# Reshaping a minibinder against a VRR-NUC domain-containing protein

The target is a VRR-NUC domain-containing protein, or one domain of it: MARPKKASEHQEQVTLFKWAEIQKAAHPELALLHAIPNGGHRSKVAGAKMKAEGVKRGVPDICLPVPRGEWHGLYIEMKTRTGTTSEEQRWWLAELQKRGYRVAICRSWSAARDFIVDYLKQEKDYGGNSKAA

The starting binder has 90 residues: QNPDIYVVTPNGEYFNEEEEEEEEEEEDSEETRLLKLQAQELDMQIMSLIDEIYYAKKSGNASPAEIAALFERLYKAEEAFDEVRRRLAQ

The two are predicted to dock like this:
Amino acid sequence: MARPKKASEHQEQVTLFKWAEIQKAAHPELALLHAIPNGGHRSKVAGAKMKAEGVKRGVPDICLPVPRGEWHGLYIEMKTRTGTTSEEQRWWLAELQKRGYRVAICRSWSAARDFIVDYLKQEKDYGGNSKAA
Amino acid sequence: QNPDIYVVTPNGEYFNEEEEEEEEEEEDSEETRLLKLQAQELDMQIMSLIDEIYYAKKSGNASPAEIAALFERLYKAEEAFDEVRRRLAQ
Repeated sequence: MARPKKASEHQEQVTLFKWAEIQKAAHPELALLHAIPNGGHRSKVAGAKMKAEGVKRGVPDICLPVPRGEWHGLYIEMKTRTGTTSEEQRWWLAELQKRGYRVAICRSWSAARDFIVDYLKQEKDYGGNSKAA
Repeated sequence: QNPDIYVVTPNGEYFNEEEEEEEEEEEDSEETRLLKLQAQELDMQIMSLIDEIYYAKKSGNASPAEIAALFERLYKAEEAFDEVRRRLAQ
């Protein structure tokens, strides 16, 4: 039986971004890792304003817009250990994958870290020509 | 369970295995329970070390040697965590 699970989804994401900050010397690409506002907890007033500004429910929480291998970048949906994926979230993950993004659902900061590190190990360019552009 | 599930299942993505028994399977062996506890402790230690390094670098007060020592502790804890996870997967 696991002792307390203390870390909330928020705390896991905070740890991930602190990890990204302290590891930028080893992985300079982490400077581009960023969170996407996607309409989590909010009042009805805040939700209407965010929607008017183009915020969309279901968009994954995190993006790294760095091409590797055949992928244009990656997106990560952070979930608690027991959290479920909404219909909007599944639609976004599927659409992004179809369009050449690597996608994952990660239930801990360390899963997200491992996914990112493995992603960055892939070749940096599509055979060089995309870099010349 | 694999936390990196990438495929969208249309319906009942909630999987009814409450067997969610999930993770607290019913009766881990004593060895498995100790490994799970150790993994939890290492995860907390790793998160704490990341926090400590983050604020040490932000403050500017820590020497490069102090930062390097914290990173050494972090990498050792991560290595130990990975080993415990490997043993749990056996």

## The site

The binder's first helix lays Ile46, Met47 and Ile50 against target Trp109, and Ile50 also reaches target Lys18, Trp19 and Ile22. Charges border this greasy patch: binder Asp51 pairs with target Lys18, while Glu78 and Arg85 on the binder's second helix pair with target Arg113 and Asp114.

Every structure here is predicted, and every outcome comes from a model's assessment of the interface, not from measurement. Each mutant is built from and compared with the incumbent, the best design so far.

## Y6M+K57Q+F71Y

What comes of changing the binder's strand and both helices?

Result: Predicted binding is about the same, so the starting design stays. The pose shifts, and binder Met6 forms a backbone hydrogen bond with target Ile105, which Tyr6 only grazed. Binder Tyr71 adds a hydrogen bond to the backbone of target Ile22, while position 57 remains peripheral. These new bonds bring no net gain.

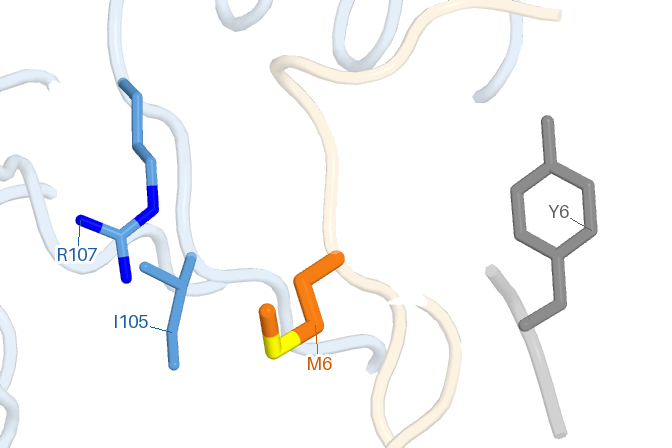
Y6M near target Ile105 and Arg107, with the old side chain gray, the new one orange and target residues blue. Each close-up shows one of several predicted models, with close polar atoms joined by dashes; a bond that most other predictions lack is treated as absent in the text.

## Q1N+Y6M+M47K

How does Y6M fare alongside replacements at the N-terminus and in the first helix?

Result: This mutant is predicted to bind better and becomes the incumbent. The pose shifts, and binder Met6 again bonds to target Ile105. Binder Met47 lay against target Thr15 and Trp109; Lys47 keeps the tryptophan contact and forms a salt bridge with target Glu12. Lysine suits this spot, offering a hydrocarbon stem to the ring and a positive tip to the acid. Since binder position 1 makes no lasting contact, M47K is the likeliest contributor, though it is not tested alone.

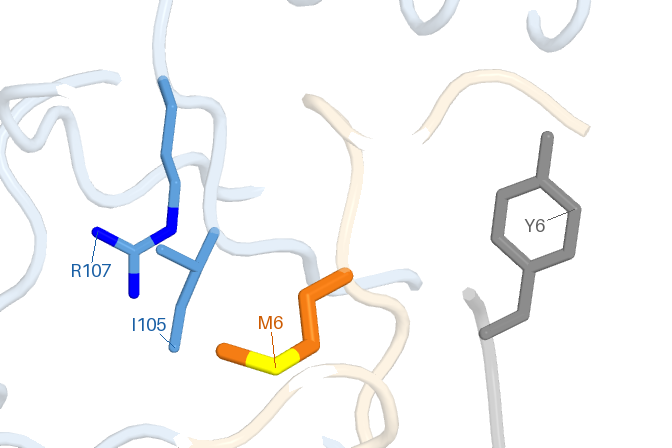
Y6M beside target Ile105 and Arg107, with the old binder overlaid on the new pose.

## E21A+E23A+E78Q

What happens when the binder sheds three negative charges?

Result: The modelled interface holds level, and the incumbent stays. Binder loop positions 21 and 23 make no stable contact. Binder Gln78 turns the salt bridge with target Arg113 into a hydrogen bond, suggesting that a neutral polar partner suffices.

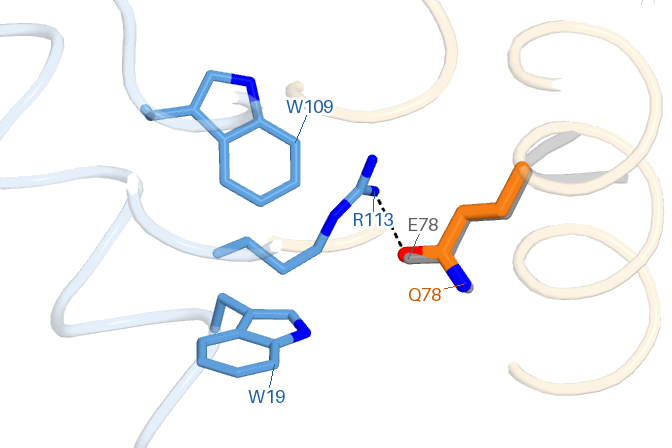
E78Q with target Trp19, Trp109 and Arg113.

## I5T+Y54Q

How do smaller, polar side chains fare in the strand and first helix?

Result: The mutant is predicted to bind worse and is dropped. Binder Ile5 nestled against target Ala111 and Phe115, but Thr5 holds neither. Binder Tyr54 spanned target Lys18, Glu21 and Ile22, whereas Gln54 reaches only Lys18. The pose shifts, and binder Tyr55 lets go of that lysine. Lost nonpolar packing at either replaced position could explain the decline.

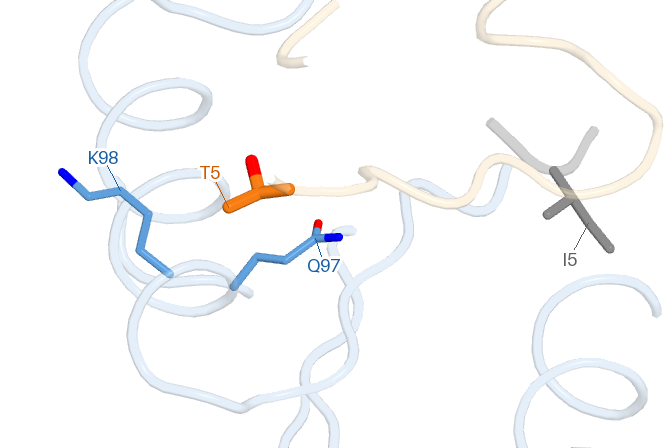
I5T with target Gln97 and Lys98.

## D4H+R85I

What follows from replacing a charged residue near each end of the binder?

Result: Predicted binding hardly moves, and neither replacement is kept. Binder His4 loses Asp4's backbone bond to target Arg107. Binder Ile85 gives up both an attraction to target Asp114 and a repulsion from target Arg113. In the shifted pose, binder Asp82 pairs with Arg113, perhaps compensating.

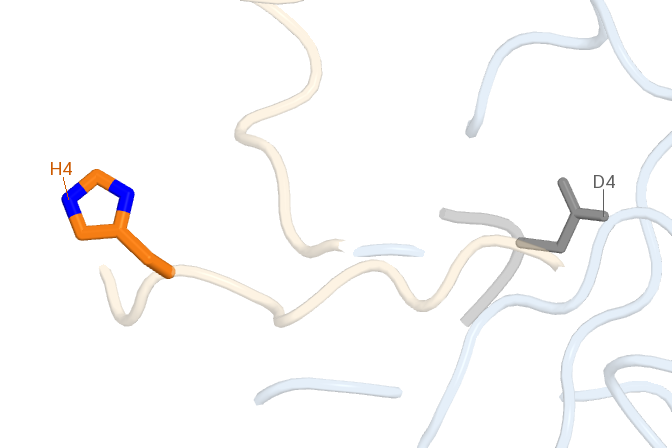
D4H, with no target residue near enough to draw.

## E21L+K47Y+D51L

What if three charges give way to bulky, uncharged side chains?

Result: The modelled interface deteriorates sharply, so the incumbent stands. Binder Tyr47 meets target Arg3 and Thr15 instead of Glu12 and Trp109. Binder Leu51 still touches target Lys18 but cannot form a salt bridge, and position 21 stays uninvolved. Hydrogen bonds from binder Asp43 to target Trp109 and binder Tyr55 to target Lys18 also vanish. Packing appears to be a poor substitute for this polar network.

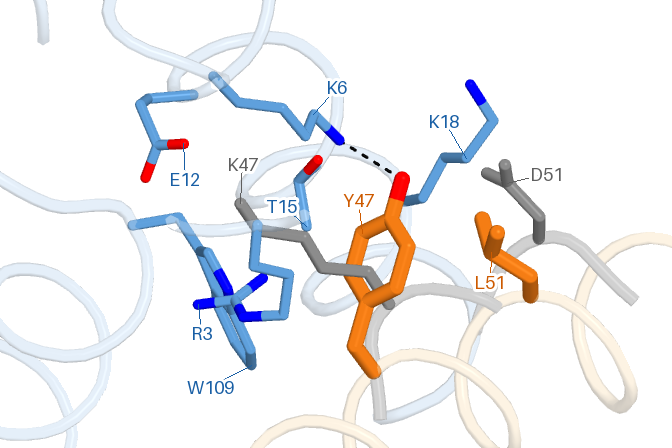
K47Y+D51L among target Arg3, Glu12, Thr15, Lys18 and Trp109.

## Y14D+D43V+F81Q

How does the binder respond to exchanging two aromatics and an aspartate?

Result: It is predicted to bind far worse, and the mutant is discarded. Binder Tyr14 rested on target Arg90, Leu93 and Ile105, contacts the short, charged Asp14 lacks. Binder Val43 cannot reproduce Asp43's hydrogen bond to target Trp109. Either loss may outweigh the new hydrogen bond from binder Gln81 to target Arg113, which Phe81 only brushed.

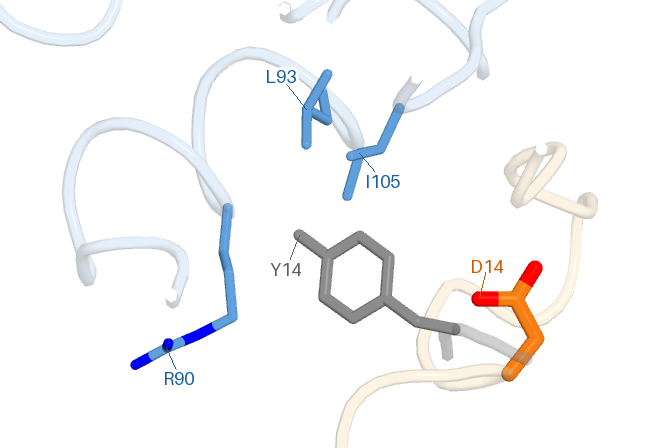
Y14D with target Arg90, Leu93 and Ile105.

## K47E+I50L+D82E

What does a charge reversal do alongside two conservative replacements?

Result: Predicted binding is far worse, and nothing carries forward. The binder cannot be placed reliably, so its new contacts are unknown. Binder Glu47 would plausibly repel target Glu12, and Leu50 might fit the greasy patch differently from isoleucine. Binder Asp82 only skimmed target Arg113, making its replacement a less likely cause.

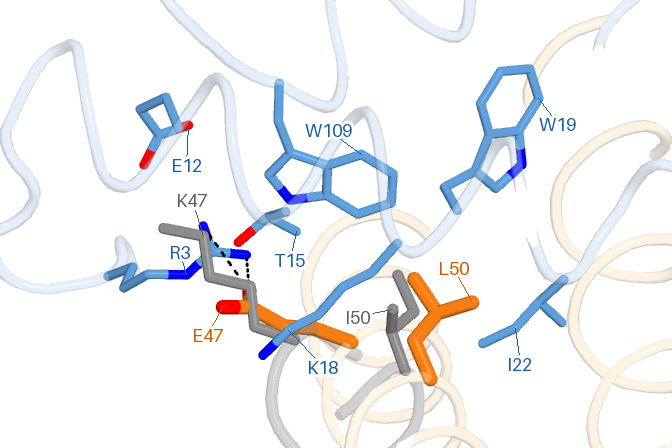
K47E+I50L with target residues including Glu12, Lys18, Trp19, Ile22 and Trp109.

## V7A+I50K

What about a shorter strand residue and a lysine in the first helix?

Result: The modelled interface deteriorates severely, leaving the incumbent in place. Again, no dependable pose emerges. Binder Val7 had only glancing contacts, whereas Ile50 sat among target Lys18, Trp19, Ile22 and Trp109. Burying a positive charge there, beside another lysine, is the probable problem.

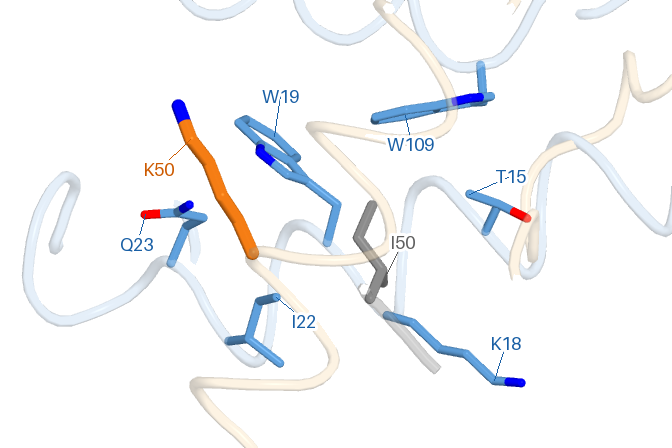
I50K overlaid on the earlier pose, near target Lys18, Trp19, Ile22 and Trp109.

## I46L+E52Q

Where do two conservative replacements in the first helix lead?

Result: The modelled interface improves, making this the new incumbent. Binder Leu46 lies against target Trp109 as Ile46 did, and position 52 has no persistent contact before or after. Binder Asp82 gains a salt bridge with target Arg113 but also approaches the like-charged target Asp114. Leucine may fit the ring more comfortably, though the contacts do not settle the cause.

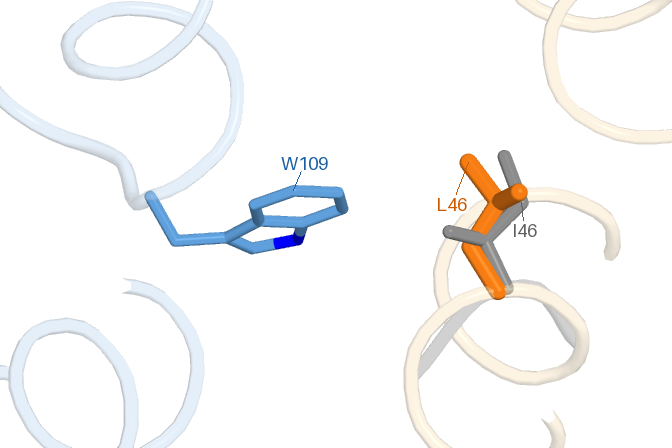
I46L beside target Trp109.

## P10K+E17Q

What is the effect of making the binder's loop more positive?

Result: Predicted binding is essentially unchanged, and the incumbent remains. Binder Pro10 grazed target Gln97, while Lys10 reaches target Trp71. Binder Gln17 loses Glu17's salt bridge with target Arg107. The changes may cancel, or both may matter little.

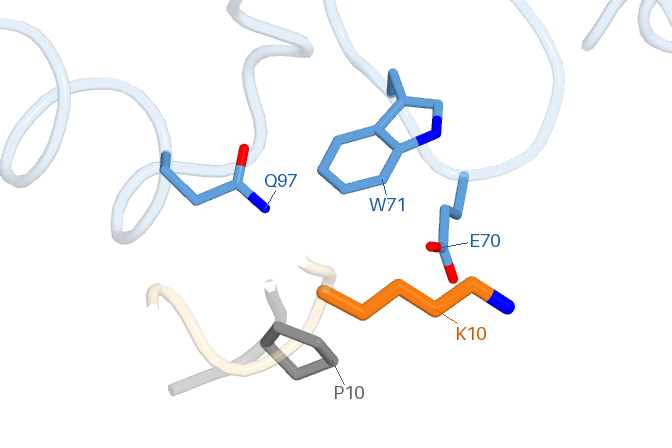
P10K with target Glu70, Trp71 and Gln97.

## F15P+R33K+F71Y

How does F71Y behave in different company?

Result: The modelled interface is no better or worse, so the mutant is set aside. Binder Tyr71 keeps phenylalanine's contact with target Ile22 and again bonds to its backbone, while binder Thr9 loses a hydrogen bond to target Gln97. Binder positions 15 and 33 remain unengaged.

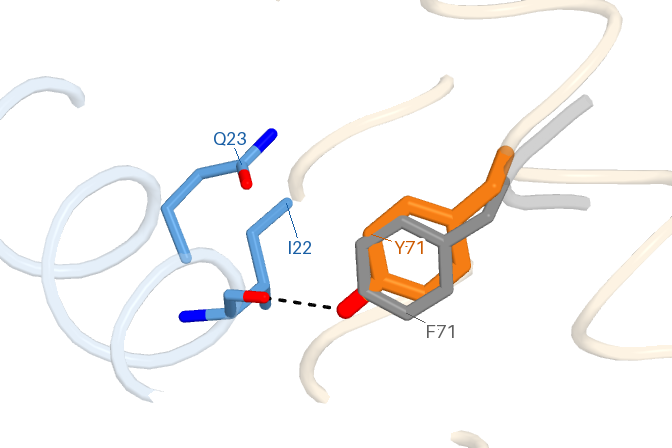
F71Y beside target Ile22 and Gln23.

## D4N+E21A+E78Q

What happens when acids in the loops and second helix become neutral?

Result: The mutant is predicted to bind about as well and is not adopted. Binder Asn4 loses the backbone bond to target Arg107 and merely brushes target Gln97. Binder Gln78 again hydrogen-bonds to target Arg113, and position 21 stays out of contact. None of these charges seems essential.

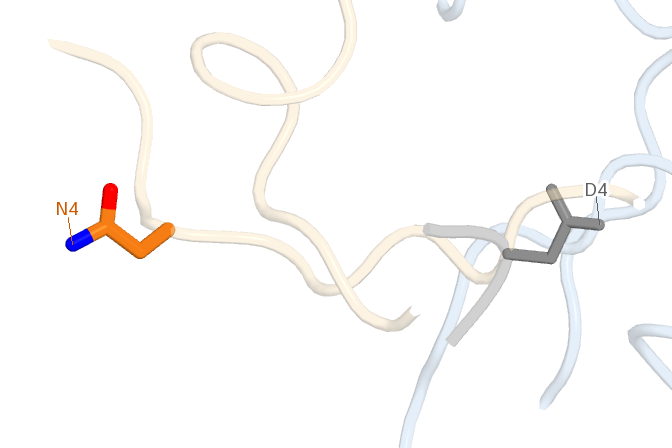
D4N, with no target residue within drawing range.

## E26R+E79A

Does replacing a loop glutamate and a helix glutamate matter?

Result: Little changes in predicted binding, and the incumbent holds. Neither binder position engages the target before or after. Binder Ile5 and Val8 lose some packing, without evident cost.

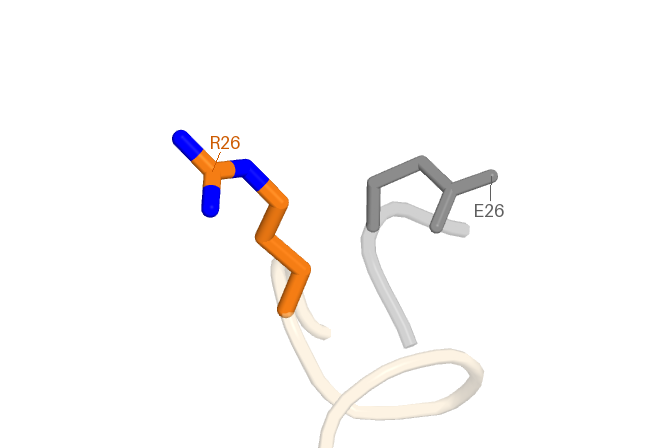
E26R, with no target residue close enough to show.

## M6Q+E21A+E72A

How does a polar strand residue fare together with two alanines?

Result: The modelled interface stays comparable, and the replacements are left behind. Binder Gln6 trades methionine's packing against target Ile105 for a hydrogen bond to target Arg107. Its backbone bond to Ile105 survives, as befits an interaction that uses no side-chain atoms. Binder positions 21 and 72 still lack stable contacts.

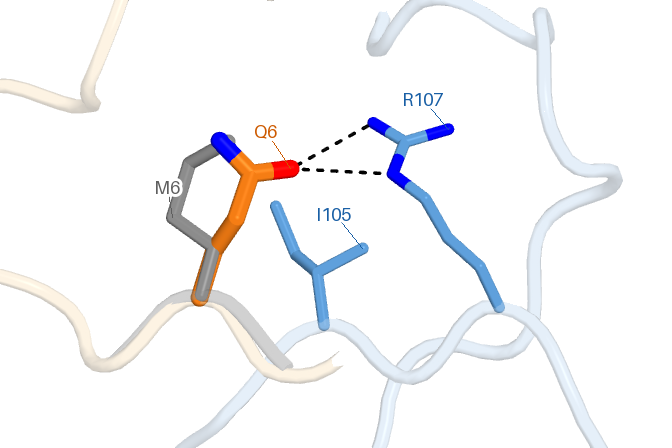
M6Q with target Ile105 and Arg107.

## L34A+E41R

What do two replacements early in the first helix bring?

Result: Predicted binding remains about the same, and the incumbent is retained. Neither binder position holds a contact with the target in either form, which fits the outcome.

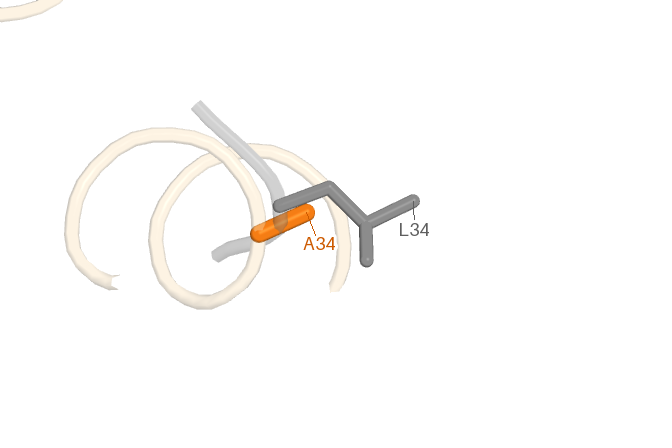
L34A, with no target residue nearby to draw.

## The resulting design

The best design carries Q1N+Y6M+I46L+M47K+E52Q and is predicted to bind far better than the start, with a confidently modelled interface.

Its sequence is: NNPDIMVVTPNGEYFNEEEEEEEEEEEDSEETRLLKLQAQELDMQLKSLIDQIYYAKKSGNASPAEIAALFERLYKAEEAFDEVRRRLAQ

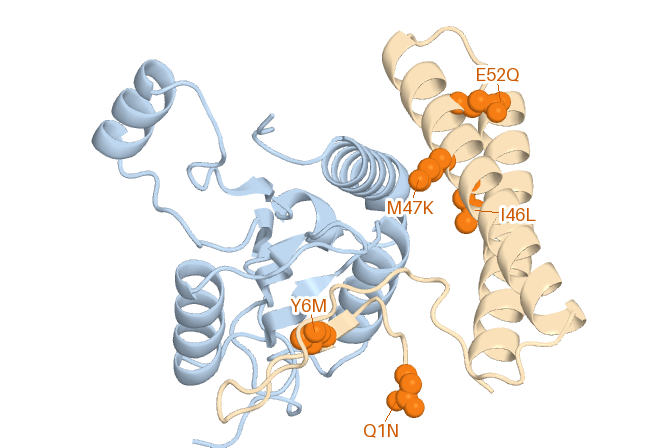
The final complex, with the target pale blue, the binder pale orange and side chains that differ from the start as orange spheres.

## What this target wants

The predictions favor a nonpolar core, with binder Leu46 and Ile50 against target Trp109, and binder Ile50, Ile53, Tyr54 and an aromatic at 71 around target Ile22. At its rim they favor complementary polar partners: binder Lys47 for target Glu12, binder Asp51 and Tyr55 for target Lys18, and binder Asp43 for the ring NH of target Trp109.

A second patch joins the backbone of binder position 6, either methionine or glutamine, to target Ile105, with the ring of binder Tyr14 alongside. Charges at binder positions 4, 17, 78 and 85 look negotiable.

Because the replacements come in groups, individual blame is an inference. Still, the predictions argue against an acid or tyrosine at binder position 47, disturbing Ile50, greasy replacements for Asp43 or Asp51, and exchanging Tyr14 or Tyr54 for smaller polar side chains.